User: A tryptophan sits amid the hydrophobic side chains of a mostly helical site on DndE, a DNA sulfur modification protein from Actinomycetes. How does this 72-residue minibinder meet that site?

Target: MPIDNIKLSQQARDQLVTLKRRTKIAHWNVLCRWAFCRSLAEPAPPPAAKHPADSNVEMNWRTFAGTHGDIYWALLRQRCHNDGLPLDEETLAQQFRIHLHRGIGYLVGDPNMKTITDLLDLAVDPPAA

Starting binder: MSRRGGFSPFADDGSSPRQRLIRYMMIREFLEIMKEMGILQDVVDEMFEALERGSSRREFERLRRRFKRRHR

Co-folded model of the target and the binder:
């Protein structure tokens, strides 16, 4: 597995608690997959940010990715390539954390993200220019 | 990583294959969540079928509107 341990920042954990309440989704990994995709959909490269691994929310890659891990991994590699980054394992792990945390922030901070059906609208709506 | 069959999410709207795959995964994840929660299974099944055949944005948005109308 390409990433052995995914441990969220305390801020990200708190943001996911809010998202669980809004969407009624019971599972951390489900919201994390949605968040990861949300960040990948953003055309702007994410800023370099350090996200401390200081929460009690922890999962491995298989738990995060479910049955589509090859697709999520390929999407990450393709995004890093498009952003002009190396594709070594450490860079990919760092970028995964950056995209995951940015995506969580985007979802919780989106004024249009109030209920579970808003996740569908976010997926279908055209990307920002 | 070539796709076989009806890959779309919205091939004719000018988005790149990467953007379409991201959209595909987000829609698929939403439908899996609805299936797990048992919500509006007839509409959810229809949306899964539309996703599998690579339906147009227009067709999928019609299903989305029907889903949202009934979910409220």
């Amino acid at each position: 597995m390409p990433i052995d341990n995914i441990k969220l920042s305390q801020q990200a954990r708190d943001q996911l608690v809010t998202l669980k309440r809004r969407t009624k989704i019971a599972h951390w990994n489900v919201l994390c997959r949605w968040a990861f995709c949300r960040s990948l959909a953003e055309p702007a490269p994410p800023p370099a940010a350090k996200h401390p691994a200081d929460s009690n929310v922890e999962m491995n890659w298989r738990t995060f990715a479910g049955t589509h891990g090859d697709i999520y991994w390929a999407l990450l590699r393709q995004r890093c390539h498009n952003d002009g980054l190396p594709l070594d394992e450490e860079t990919l792990a760092q970028q995964f954390r950056i995209h995951l945390h940015r995506g969580i922030g985007y979802l919780v901070g989106d004024p249009n993200m109030k209920t579970i059906t808003d996740l569908l609208d976010l997926a279908v709506d055209p990307p920002a220019a | 990583m070539s796709r076989r069959g009806g890959f779309s999410p919205f091939a004719d709207d000018g988005s790149s294959p990467r953007q379409r795959l991201i959209r595909y995964m987000m829609i698929r994840e939403f439908l899996e969540i609805m299936k797990e929660m048992g919500i509006l299974q007839d509409v959810v099944d229809e949306m899964f079928e539309a996703l599998e055949r690579g339906s147009s944005r227009r067709e999928f948005e019609r299903l989305r509107r029907r889903f949202k109308r009934r979910h409220r």

Advisor: Each effect here is computed from a predicted structure, and neither is measured. The tryptophan is the target's W34, and the binder's first helix crosses it, touching it with M26 and E29. That helix reaches from target I71 and L75 to target I116 and L120. The binder's third helix lies along target D121, V124 and D125.

User: Is M1Q harmful or helpful to the complex?

Advisor: Neither; it is predicted to be roughly neutral. Neither methionine nor glutamine keeps a contact with the target from this terminal loop. Binder R18 loses a hydrogen bond to the backbone of target L40, at no apparent cost. The starting design remains the current lead.

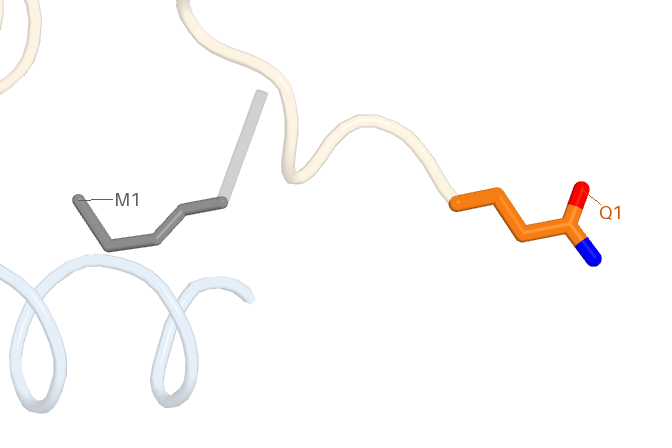
M1Q, with the old binder laid onto the new pose, the old side chain gray and the new one orange; target residues, blue in close-ups, are too distant to appear. These views use one predicted model apiece and draw its polar contacts as dashes; the text goes by what most predictions agree on, which may be fewer bonds.

User: What is the net effect of F30M?

Advisor: A large net loss in predicted binding. In the first helix, F30 rests against target T117 and L120, whereas methionine keeps only L120. Binder I27 and M34 also lose their contacts with target V124 and I116, respectively. A flexible chain probably fills this space less well than a broad, rigid ring. F30 stays.

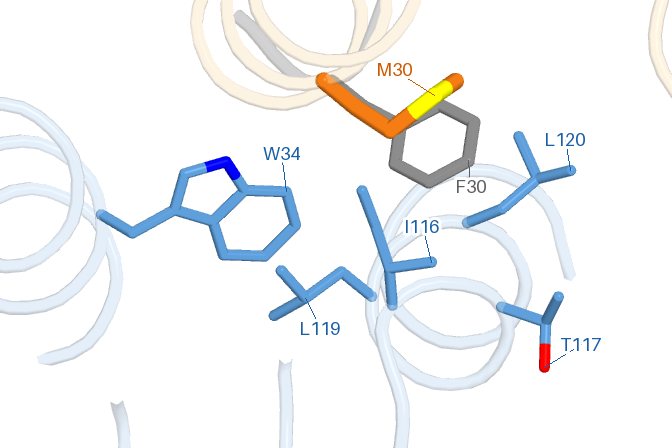
F30M among target W34, I116, T117, L119 and L120.

User: With M25K, F60R and F67E together, does the binder become less sticky?

Advisor: Yes, it is predicted to be far less sticky, and the design is dropped. In the current lead, first-helix M25 nestles among target H68, I71 and Y72, while in the third helix F60 meets target V124 and F67 grazes target T117. The mutant has no reliable placement, so its contacts are unknown. Charges may be costly on these largely nonpolar surfaces, but no single mutation can be blamed.

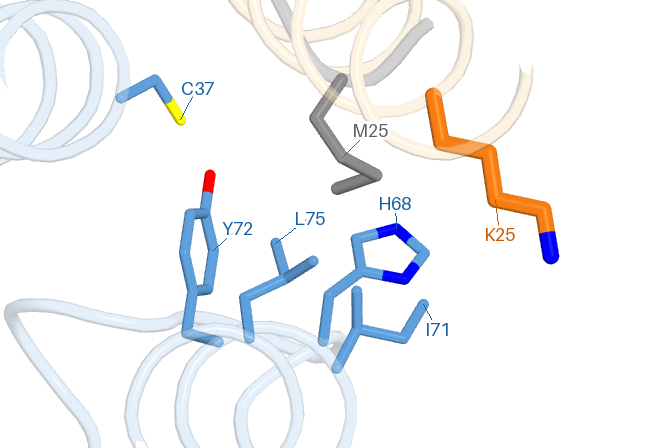
M25K beside target C37, H68, I71, Y72 and L75.

User: What's the verdict on M47R?

Advisor: Unfavourable, with much weaker binding expected. M47 reaches from the second helix to target L120, and with arginine there the model cannot settle on how the binder docks. A plausible cause is that a leucine offers nothing to compensate a charge drawn out of water. The current lead keeps M47.

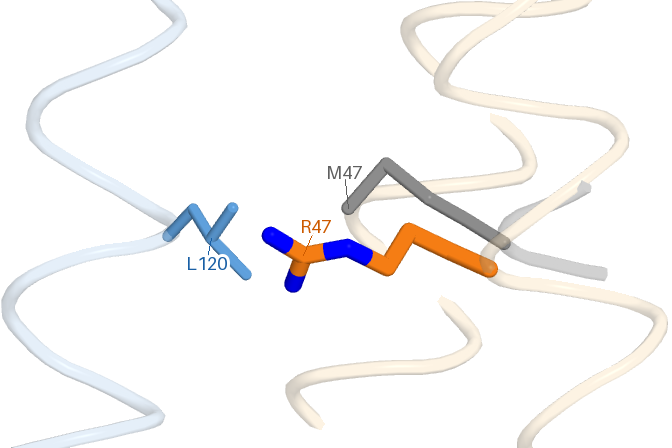
M47R next to target L120.

User: Does M37R harm or help the complex?

Advisor: It helps, according to the prediction. M37, in the first helix, only brushes target K24 and I116. Arginine lies against K24 and hydrogen-bonds to the backbone of target T23 and K24, while binder I33 gains contact with target I116. Arginine's long reach and hydrogen-bond donors likely suit the backbone carbonyls exposed where a target helix ends. This design becomes the current lead.

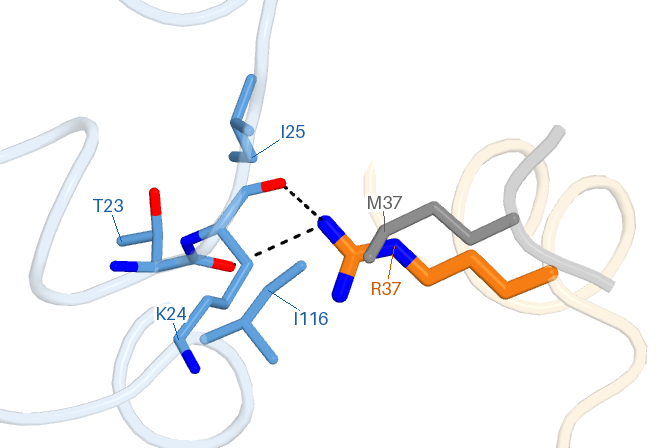
M37R with target T23, K24, I25 and I116.

User: What is the net effect of then making R37L?

Advisor: A net loss in modelled binding. The hydrogen bonds to target T23 and K24 disappear, leucine only skims target I116, and binder I33 loses its contact with I116 too. Since methionine and leucine both trail arginine, this position seems to reward hydrogen bonding over nonpolar bulk. R37 stays.

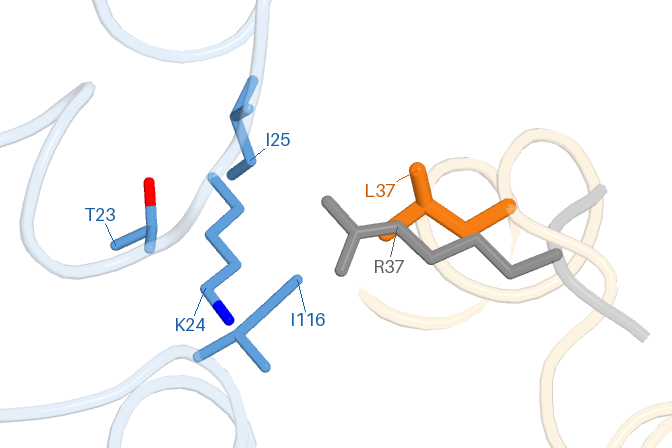
R37L with target T23, K24, I25 and I116.

User: Do R18F, E29M and R64I together make the binder less sticky?

Advisor: No, it is predicted to become stickier. In the current lead's first helix, R18 makes only glancing contact around target L75, Q78 and R79; phenylalanine settles against them and removes a positive charge near R79. M29 trades the glutamate's salt bridge with target R33 for packing against it, keeping target W34 but losing V30. In the third helix, I64 retains target L120 and V124 but gives up salt bridges to D121 and D125. Better nonpolar fit may outweigh the lost charge pairs, though no mutation is isolated. All three carry forward.

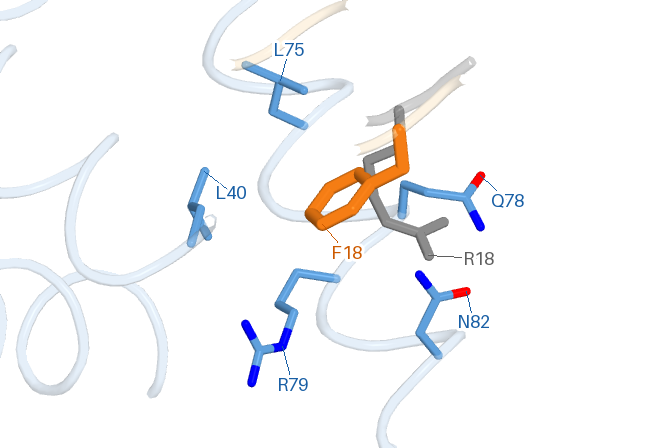
R18F near target L40, L75, Q78, R79 and N82.

User: What's the verdict on M29E with I64K?

Advisor: Neutral, with computed binding about unchanged. E29 regains the salt bridge to target R33, and K64 pairs with target D121 and D125 while still touching L120 and V124. Charged and nonpolar options thus look comparable for this pair, which hints that F18 matters most in the previous gain. The current lead keeps M29 and I64.

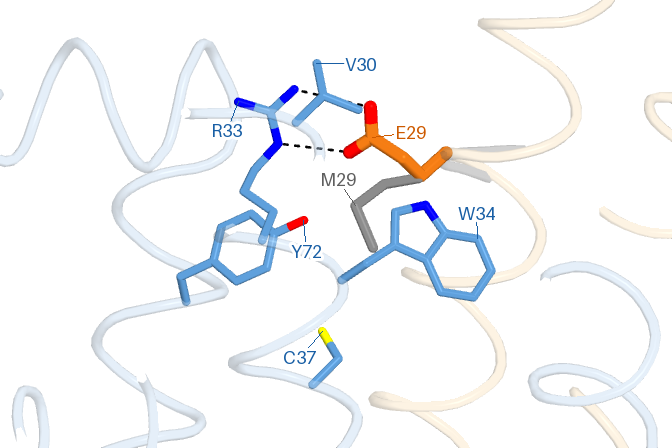
M29E among target V30, R33, W34, C37 and Y72.

User: Is R28E with I33D harmful or helpful?

Advisor: Helpful, in the prediction. Both sit in the first helix. R28 hardly reaches target H68, whereas glutamate rests against it and forms a hydrogen bond. I33 contacts target I25, V30 and I116, but aspartate only grazes I25 and L119. Elsewhere, binder M26 gains target L122 and P126, and binder I27 gains target A123. The histidine bond or this shifted packing could explain the gain; the aspartate's own contacts do not. Both mutations join the current lead.

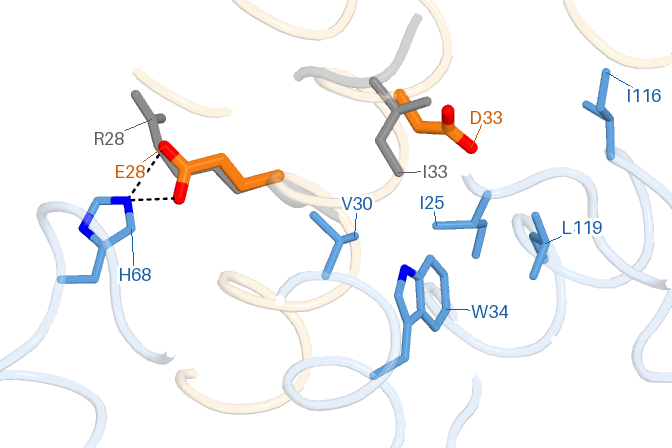
I33D and R28E with target I25, V30, W34, H68, I116 and L119.

User: What does F30N do to binding overall?

Advisor: It brings a large predicted loss. In the current lead, F30 is surrounded by target W34, I116, L119 and L120, and the small, polar asparagine retains only W34. With methionine also faring badly, the ring's size and shape probably matter as well as its hydrophobicity. F30 is kept.

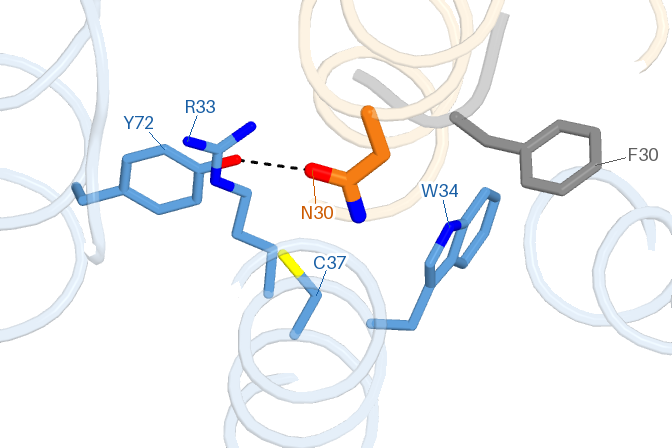
F30N, with the old binder laid onto the new pose, near target R33, W34, C37 and Y72.

User: With Q19E and R72S, does the binder lose stickiness?

Advisor: No, it is modelled as about equally sticky. First-helix Q19 just brushes target A128, and glutamate finds no lasting partner. The binder's last residue stays free of the target as either arginine or serine. Both positions appear peripheral, and neither mutation is adopted.

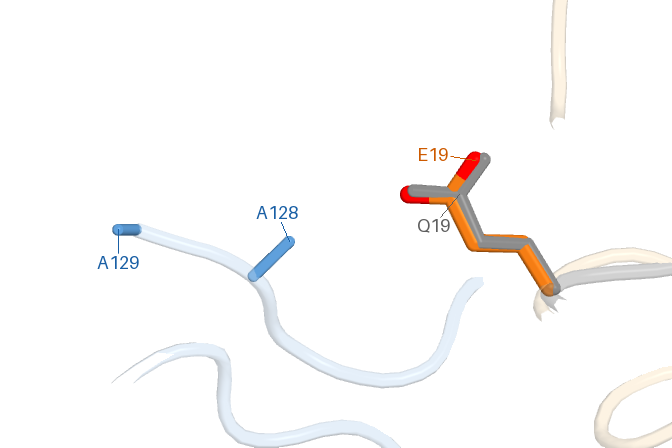
Q19E beside target A128 and A129.

User: And the verdict on L21M?

Advisor: Neutral; expected binding is essentially the same. Either side chain reaches from the first helix to target I71 and L75, so this patch seems to accept similarly sized nonpolar residues of different shape. The current lead retains L21.

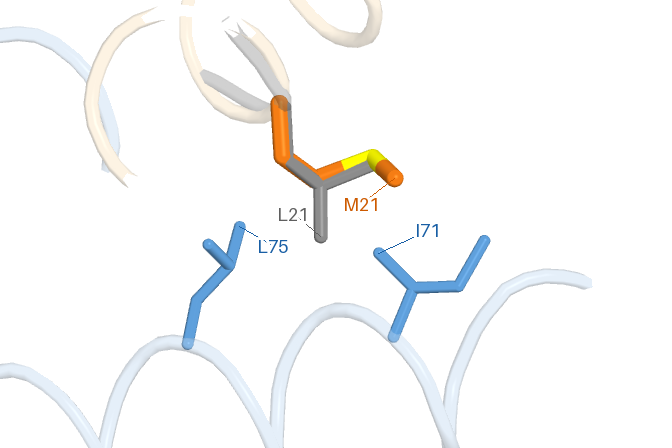
L21M against target I71 and L75.

User: Is the combination of F10Y, R57Q and H71G harmful or helpful?

Advisor: Very harmful, by the prediction. In a binder loop, F10 leans on target V124, which tyrosine scarcely reaches. In the third helix, Q57 loses the arginine's salt bridge to target D125, and G71 loses the histidine's contact with target I116. Binder R23 also lets go of V124. These losses may add up, and glycine can destabilize a helix, but the shares cannot be separated. The current lead stands.

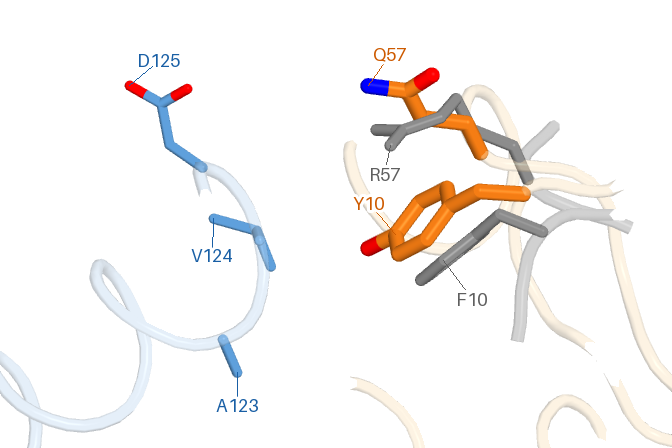
R57Q and F10Y around target A123, V124 and D125.

User: What is the net effect of D33I, E36H and I64W?

Advisor: A net loss in predicted binding. I33 rests on target I25, and W64 spreads over target T117, L120 and D121, hydrogen-bonding to D121 but leaving V124. First-helix H36 loses the glutamate's hydrogen bond to target H27, and binder M26 slips off target L122 and P126. The added bulk apparently fails to repay these losses, though the responsible mutation is unclear. None is kept.

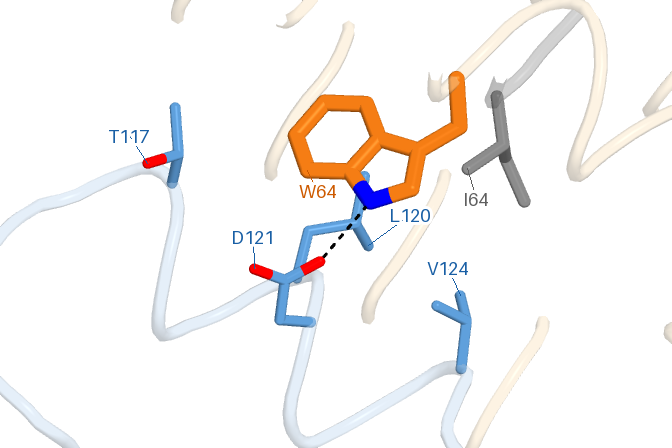
I64W with target T117, L120, D121 and V124.

User: Is the binder less sticky with F18L, L21Q and R37Y?

Advisor: Yes, far less, as modelled. L18 touches target L75, Q78 and R79 just as phenylalanine does, but polar Q21 loses target I71 and keeps only L75. Y37 lacks the arginine's bond to the backbone of target T23 and merely skirts K24, I25 and A26. Binder E36 also loses its bond to target H27. That fits a preference for arginine at binder position 37, although any of the mutations could contribute. The current lead is unchanged.

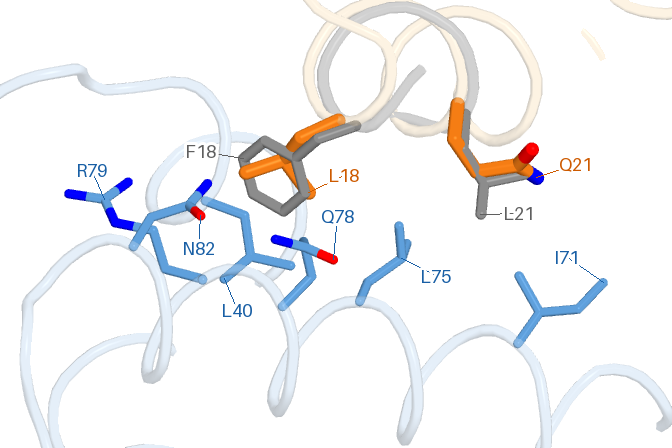
F18L and L21Q near target L40, I71, L75, Q78, R79 and N82.

User: What's the verdict on F67I?

Advisor: Unfavourable, with weaker predicted binding. From the third helix, F67 now presses against target I116 and L120, while isoleucine makes only faint contact with T117 and L120. Binder R23 loses target V124, and binder M26 loses target P126. The shorter, branched side chain probably cannot span the gap that the ring fills. F67 stays.

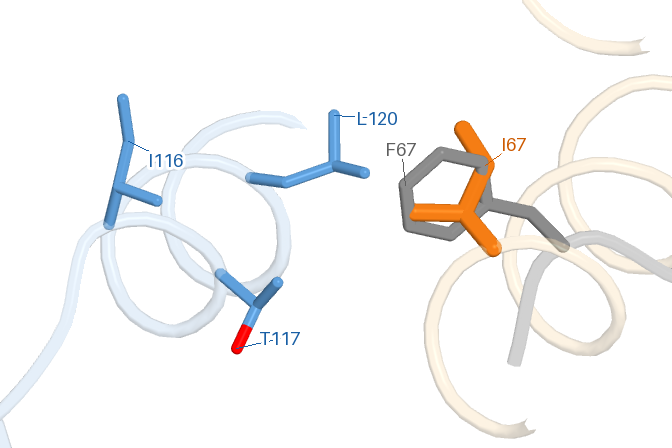
F67I beside target I116, T117 and L120.

User: Do I22L, I27K and F30M together harm or help?

Advisor: They are predicted to do great harm. In the current lead's first helix, I22 fits against target C37, L40 and A41, I27 covers target A123 and V124, and F30 occupies the cluster beside target W34. The mutant's placement is too uncertain to read contacts from. F30M is damaging alone in an earlier design and may suffice here, so the other two cannot be judged individually. The design is set aside.

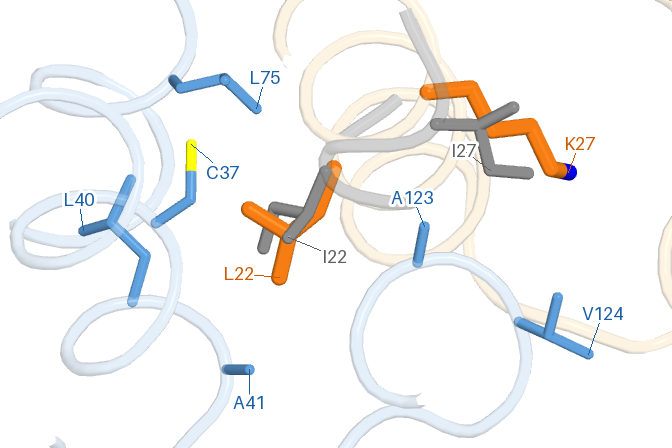
I22L and I27K with target C37, L40, A41, L75, A123 and V124.

User: Which design is best overall?

Advisor: The one carrying R18F, R28E, E29M, I33D, M37R and R64I. It is predicted to bind far better than the starting design, and its interface is modelled with confidence.

Final binder: MSRRGGFSPFADDGSSPFQRLIRYMMIEMFLEDMKERGILQDVVDEMFEALERGSSRREFERLIRRFKRRHR

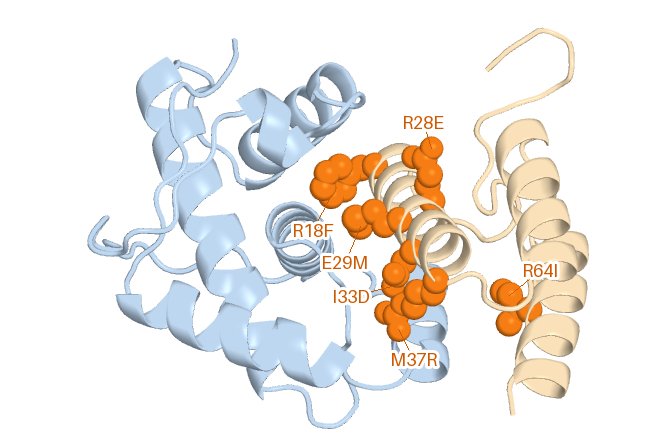
The whole final complex, with the target pale blue, the binder pale orange and the side chains that differ from the start as orange spheres.

User: What does this target want from a binder?

Advisor: The predictions favor a hydrophobic core with polar contacts at its edges. The clearest evidence supports phenylalanine at binder position 30, against target W34, I116, L119 and L120; phenylalanine at 67, on target I116 and L120; and arginine at 37, reaching the target backbone at T23.

Less directly, combined mutations favor nonpolar side chains at binder positions 18, 21 and 25, over the target surface around I71 and L75, with leucine or methionine serving at 21. Binder I22, M26 and I27 complete the modelled core. Around it, binder E28, E36 and R57 appear well matched to target H68, H27 and D125, respectively, while binder positions 29 and 64 accept either the nonpolar or the salt-bridging pair.

The predictions argue against replacing the rings at binder positions 30 and 67, putting arginine at 47, or making 37 nonpolar, and they counsel caution with any new charge facing the target's hydrophobic patches.